# Antibody Fv variants against DNA-directed RNA polymerase subunit H

The target was DNA-directed RNA polymerase subunit H from unclassified Candidatus Micrarchaeota.

Target sequence: MVGKGFKHFLLPRVELEKNPEAILKKLKLDSVKRLPRVKAEDPSLEGIECKPGDMVRVENKNPVTGLKEEYYRVVVE

Starting Fv, numbered sequentially along each chain: VH: QVQLVQSGAEVKKPGASVKVSCKAFGYTFTDHIIHWVRQAPGQGLEWVGWIKFSSGKARYAQKFQGRVTMTRDTSISTAYMELSRLRSDDTAVYYCARNLDRDSSAPFAYWGQGTMVTVSS VL: DIQMTQSPSSVSASVGDRVTIACQASQSIDDYLNWYQQRPGKAPQLLIYKASTLQSGVPSRFSGSGSGTDFTLTINSLQPEDFATYYCQQTDSGDLTFGGGTKLEIK

Structure prediction before any mutation:
Amino acid sequence: MVGKGFKHFLLPRVELEKNPEAILKKLKLDSVKRLPRVKAEDPSLEGIECKPGDMVRVENKNPVTGLKEEYYRVVVE
Amino acid sequence: QVQLVQSGAEVKKPGASVKVSCKAFGYTFTDHIIHWVRQAPGQGLEWVGWIKFSSGKARYAQKFQGRVTMTRDTSISTAYMELSRLRSDDTAVYYCARNLDRDSSAPFAYWGQGTMVTVSS
Amino acid sequence: DIQMTQSPSSVSASVGDRVTIACQASQSIDDYLNWYQQRPGKAPQLLIYKASTLQSGVPSRFSGSGSGTDFTLTINSLQPEDFATYYCQQTDSGDLTFGGGTKLEIK
């Protein structure tokens, strides 16, 4: 149970990708179906009205470099 | 064009509840979050919470936990905010607002006209 | 909660003046800062989002800058219709919070 008795600030920041076609071109992918998946009910998606097939940008801080790193996922049921 | 239309002004006594409605037009209603923001006379803006229109899941500002309930009726594209155990300092204009896109962290690009709620003896 | 402190609380200026309004966050909010204009008796209207992006239809005399904790809204060549109260808002984390507002009065 995420957040019960804890402040779960370790969840990654996730944002809806507004330009998924540009990201597919950058990644040289022909479809969002090639991306790693995330379930629509995932706690990191709480503040987004997600639909299956949406691309989301996941932002993590690299623990070694301290730099922000971005990953892409496709929302599934 | 996106439009949010709110219910009319309310006058309530302390201890009562009020339910404000916000009817949405001009977009796919299950795609977006509705926020509620209030403004006491002569005061600033205060976020009350949001509701996901698709699921009815809501998040409330900590100040309002236990007194506010947000719901929606997808068949009439309407969101509701109910505030209970009213007191005089709940007197405010209550706004509904929608994000620019489907993300709650996006700016509030569309606002209802506001609903004045007056709490007096 | 992230506290948003606006300054000044009010300012009086003349048409044609340049006005700067400050907003400070109690912790870094990166660029998750929005600016709203509220005219008397009206709902707020979005001016600027992501610290510096003008919303569609907003005149170019408005601009925003800053990141982290310190942000500014600038109005160049103030017009009579700019008489309003201005609010900043953070959307970075926690409960969404607004600054206390800056009332701009036109002389």

All structures and effects on binding here are computed predictions, presumably reasonable guesses, and none was measured.

## VH K52R

VH Lys52, in CDR-H2, hydrogen-bonded to the backbone of target Glu46 and Ile48 and lay against Glu49. For predicted binding, the swap to arginine was very harmful, and the starting design remained the template. The candidate could not be placed reliably on the target. Since the charge was preserved, the bulkier guanidinium group probably did not fit.

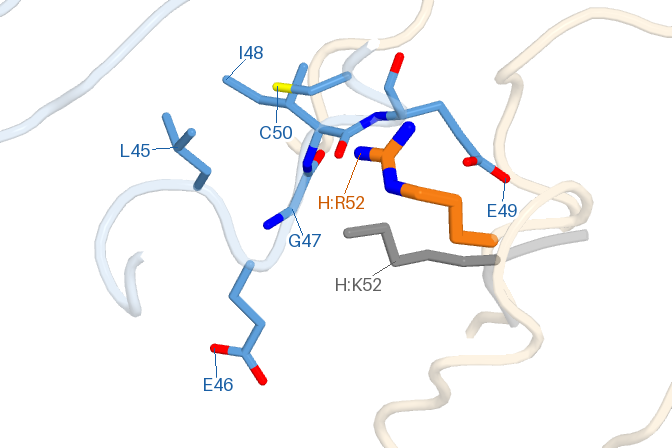
VH K52R laid onto the template's pose, with the old side chain gray, the new one orange and target Leu45 through Cys50 blue. Each close-up shows one of several predicted models, with close polar atoms joined by dashes; the description keeps to bonds found in a majority of the models.

## VH D103M

VH Asp103, in CDR-H3, only grazed target Val14, Glu15, Leu16, Gly47 and Ile48. With methionine there, the candidate was a stronger predicted binder and became the template. Met103 settled against target Glu15, Leu16 and Ile48, while VH Arg102 came near the like charge of target Lys51. A flexible, nonpolar side chain presumably suited this partly hydrophobic patch better than a carboxylate.

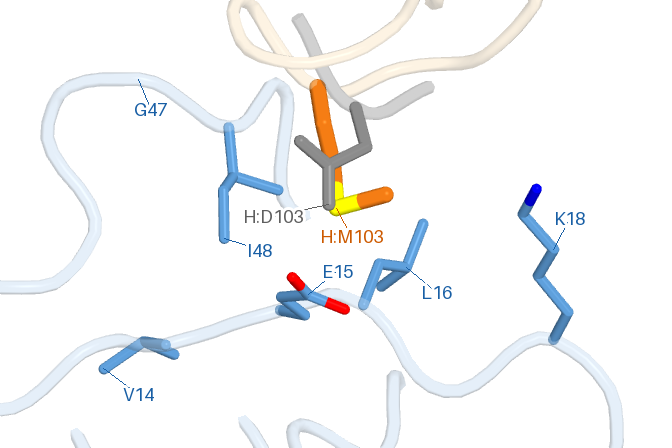
VH D103M with target Val14, Glu15, Leu16, Lys18, Gly47 and Ile48.

## VH A109G

VH Ala109, in CDR-H3, made no lasting contact with the target. What glycine did, basically, was leave modelled binding as it was, so alanine stayed. Gly109 was equally uninvolved, suggesting that the methyl group mattered little.

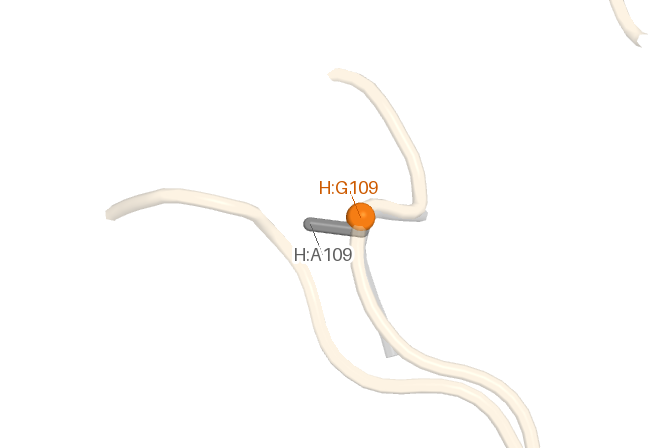
VH A109G, with no target residue near enough to draw.

## VH F53T

VH Phe53, in CDR-H2, hydrogen-bonded to target Glu49 through its backbone. Relative to the template, threonine made the predicted interaction stronger, and the swap was carried forward. Thr53 kept the backbone bond and also reached Glu49 with its hydroxyl. That donor, which phenylalanine cannot offer a carboxylate, likely explained the gain.

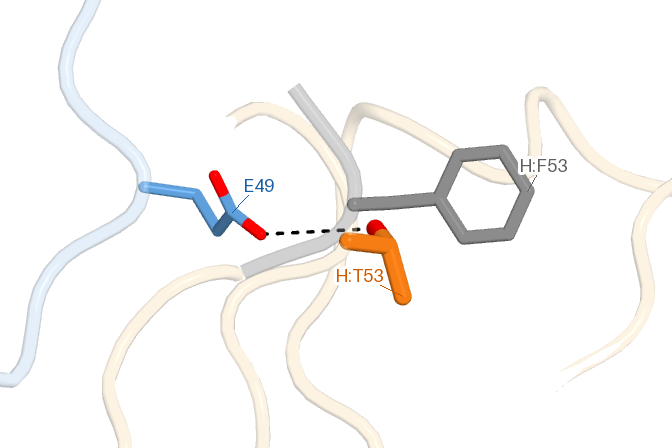
VH F53T beside target Glu49.

## VH R102N

VH Arg102, in CDR-H3, formed a salt bridge with target Asp54, rested against Leu16 and Glu49, bonded to the Glu49 backbone and sat near Lys51. For computed binding, asparagine was severely harmful, and the template stood. No dependable binding orientation emerged. A short, neutral amide presumably could replace neither arginine's reach nor its charge.

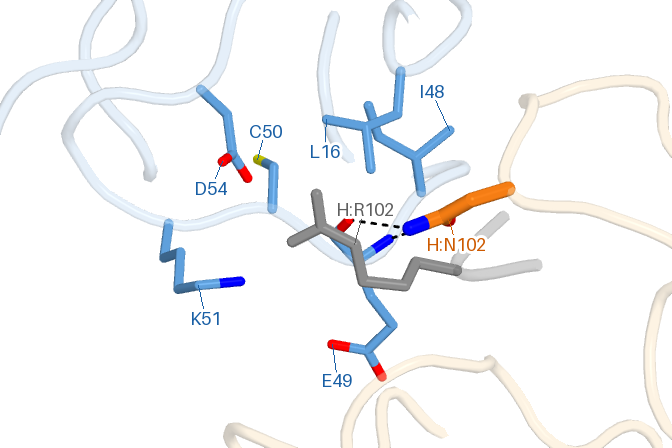
VH R102N with target Leu16, Ile48, Glu49, Cys50, Lys51 and Asp54.

## VH I33G

VH Ile33, in CDR-H1, leaned on target Gly47 and Glu49. The glycine variant was a weaker predicted binder than the template and was dropped. The Fv shifted, with the Gly33 backbone bonding to target Glu49 and VH Lys52 to the backbone of target Leu45. These bonds apparently did not make up for the lost nonpolar packing.

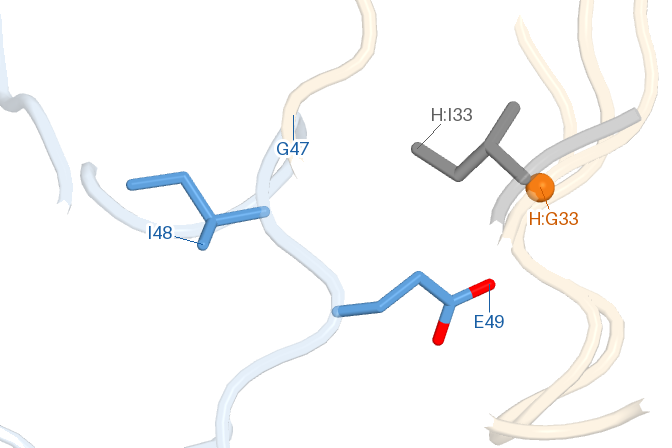
VH I33G with target Gly47, Ile48 and Glu49.

## VL D92Y

VL Asp92, in CDR-L3, formed a salt bridge with target Arg13. What tyrosine did was boost predicted binding, and this candidate became the template. Tyr92 lay against Arg13 and made a backbone hydrogen bond to it, a bond aspartate had also made in the starting design. Aromatic rings pair well with arginine, so the packing plausibly outweighed the lost charge pair.

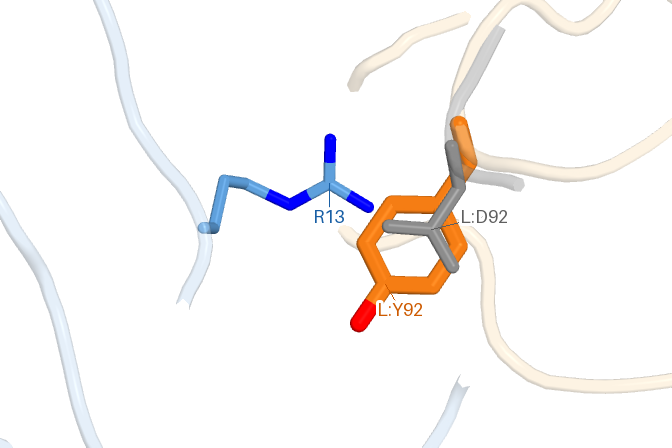
VL D92Y beside target Arg13.

## VH D31S

VH Asp31, in CDR-H1, was salt-bridged to target Lys51. Serine made the modelled interaction neither stronger nor weaker, and the template kept aspartate. Ser31 lost the bridge and merely brushed target Glu49. The ion pair was perhaps worth little, as is common when water competes for the charges.

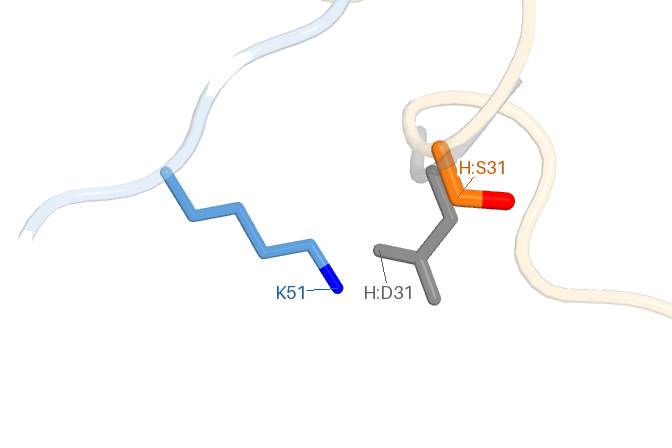
VH D31S beside target Lys51.

## VH M103D

VH Met103 nestled against target Glu15, Leu16 and Ile48. Returning to aspartate was harmful to predicted binding, so methionine stayed. Asp103 still touched Ile48 and bonded to the Leu16 backbone, but the packing against Glu15 and Leu16 went, as did a salt bridge from VH Arg59 to target Glu46. This again suggested a preference for nonpolar contact here.

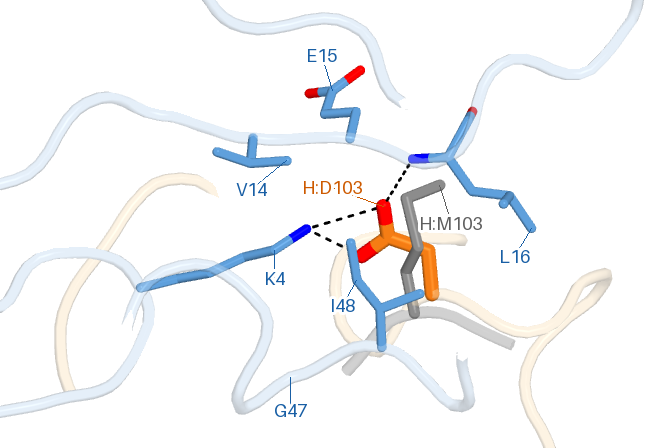
VH M103D with target Lys4, Val14, Glu15, Leu16, Gly47 and Ile48.

## VH H32I

VH His32, in CDR-H1, had only glancing contact with target Glu49. The isoleucine candidate was predicted to be a far weaker binder and was set aside. Ile32 was just as peripheral, but VH Thr53 and Ser54 lost their side-chain bonds to Glu49, and VH Ile33 left target Gly47, although VH Asp31 gained packing against target Lys51. Histidine may therefore have helped hold the neighbouring residues in position.

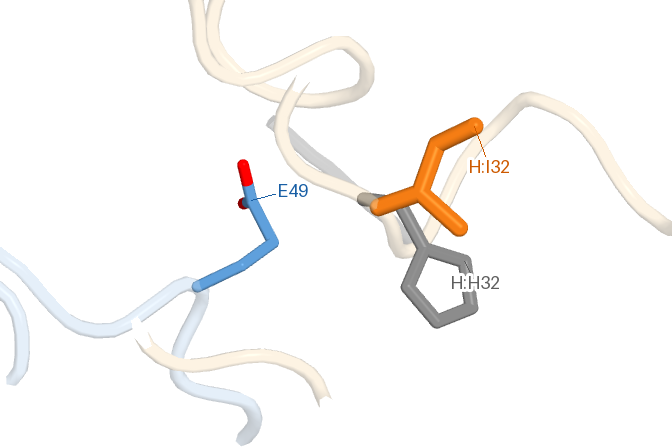
VH H32I beside target Glu49.

## VL S93T

VL Ser93, in CDR-L3, skimmed target His8 and Arg13. Threonine essentially left expected binding as it was and was not adopted. Thr93 only brushed Arg13, so its extra methyl group probably found little to engage.

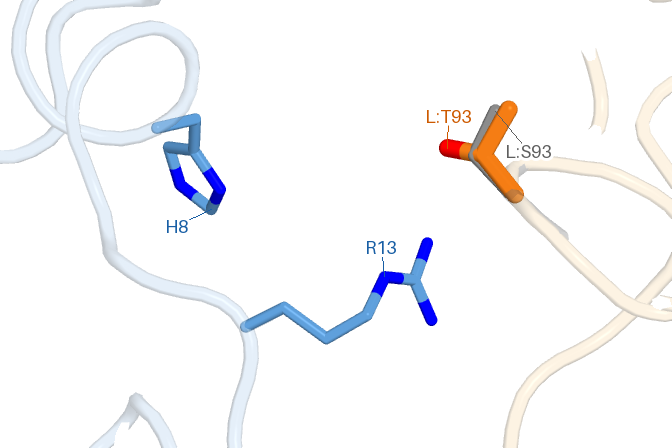
VL S93T with target His8 and Arg13.

## VH S104A

VH Ser104, in CDR-H3, sat against target Gly47 and bonded to its backbone through both main chain and hydroxyl. Relative to the template, alanine made the computed interaction neither stronger nor weaker, and serine stayed. Ala104 retained the packing and the main-chain bond, so the hydroxyl appeared dispensable.

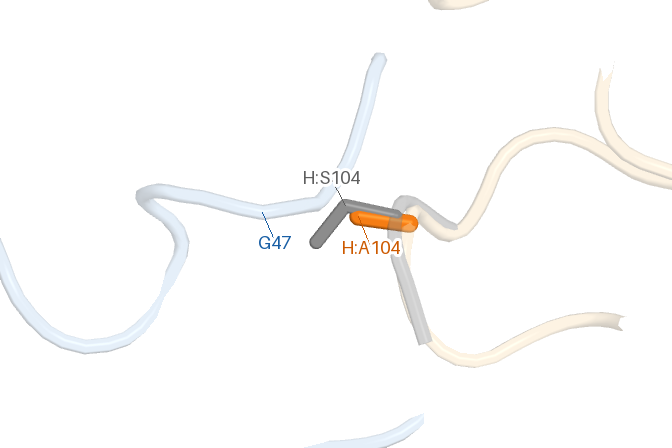
VH S104A beside target Gly47.

## VH T30I

VH Thr30, in CDR-H1, scarcely reached target Glu49. For predicted binding, the swap to isoleucine was inconsequential, and the template was unchanged. Ile30 remained on the fringe, presumably too far out for added hydrophobicity to count.

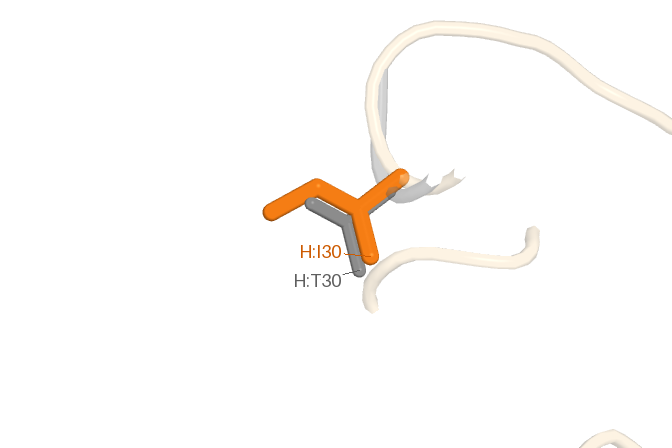
VH T30I, with no target residue near enough to draw.

## VH I33R

VH Ile33 still rested on target Gly47 and Glu49. With arginine there, the candidate was a much weaker modelled binder and was discarded. Arg33 kept those contacts and bonded to the Gly47 backbone. New contacts also joined VH Lys52 to target Leu45, VH Met103 to target Lys18 and VH Ser104 to target Glu15. However, VH Ser54 and Arg102 lost their main-chain bonds to target Glu49, and Met103 left target Ile48. Despite its complementary charge, arginine probably crowded the arrangement around Glu49.

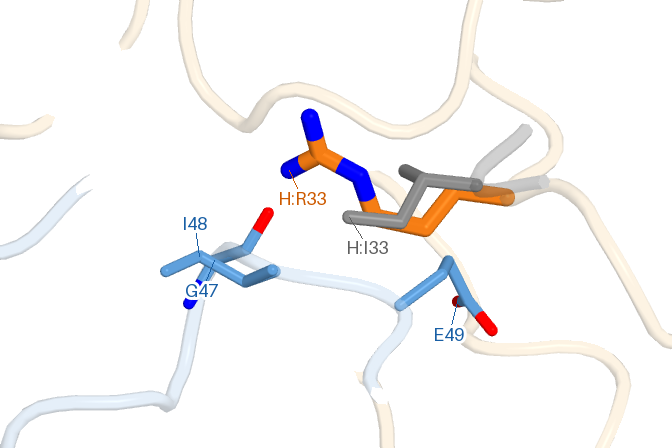
VH I33R with target Gly47, Ile48 and Glu49.

## VH A109G

VH Ala109, still without a persistent target contact, was swapped for glycine on the current template. This again left predicted binding as it was, and alanine stayed. Gly109 gained no contact, consistent with a position outside the interface.

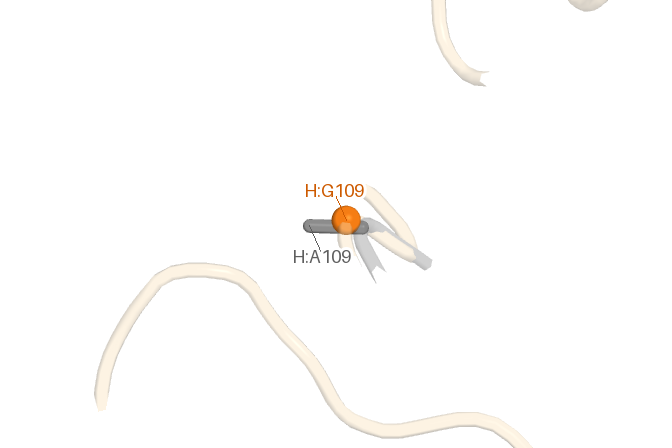
VH A109G, with no target residue within drawing distance.

## VH R102I

VH Arg102 spanned target Leu16 and Glu49, bonding to the latter's backbone and pairing with Asp54 near Lys51. Relative to the template, isoleucine made the predicted interaction far weaker, and arginine stayed. The candidate had no trustworthy placement on the target. With both polar and nonpolar replacements faring badly, length and positive charge seemed the likely requirements.

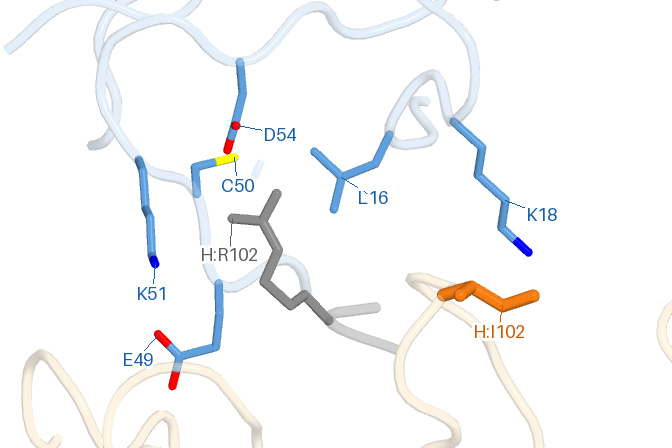
VH R102I laid onto the template's pose, with target Leu16, Lys18, Glu49, Cys50, Lys51 and Asp54.

## VH F53T + VH D103M + VL D92Y

The best candidate of the series combined these swaps. Its predicted binding was far better than that of the starting design, and its interface was modelled with moderate confidence.

Final Fv: VH: QVQLVQSGAEVKKPGASVKVSCKAFGYTFTDHIIHWVRQAPGQGLEWVGWIKTSSGKARYAQKFQGRVTMTRDTSISTAYMELSRLRSDDTAVYYCARNLDRMSSAPFAYWGQGTMVTVSS VL: DIQMTQSPSSVSASVGDRVTIACQASQSIDDYLNWYQQRPGKAPQLLIYKASTLQSGVPSRFSGSGSGTDFTLTINSLQPEDFATYYCQQTYSGDLTFGGGTKLEIK

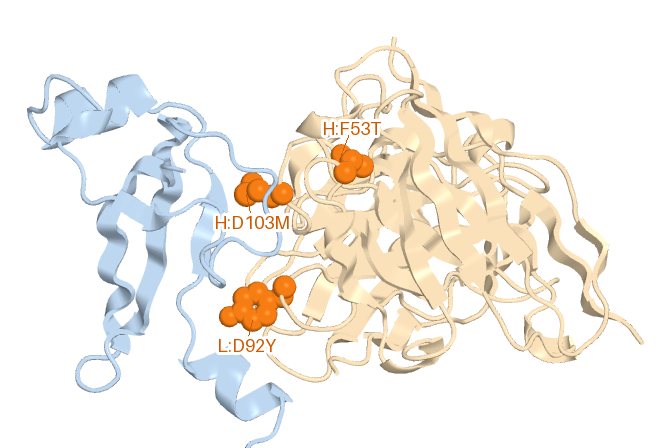
The final complex, with the target pale blue, the Fv pale orange and the side chains from VH F53T + VH D103M + VL D92Y as orange spheres.

## What the predictions favored

The predictions favored a close polar fit around target Glu46 to Glu49, with lysine at VH 52, a small hydroxyl donor such as threonine at VH 53, and arginine at VH 102 reaching target Asp54. Alongside these, they preferred a medium-sized nonpolar side chain at VH 33, methionine at VH 103 against target Leu16 and Ile48, and tyrosine at VL 92 against target Arg13. VH Trp50, Ser54 and Arg59 and VL Asp30 and Tyr32 also contacted the target but were never varied.

The swaps tried at VH 30, 31, 104 and 109 and VL 93 made little predicted difference. The models argued against enlarging VH Lys52, shortening and neutralizing VH Arg102, putting aspartate at VH 103, or using glycine or arginine at VH 33. They also favored keeping VH His32, which hardly met the target but seemed to support the residues that did.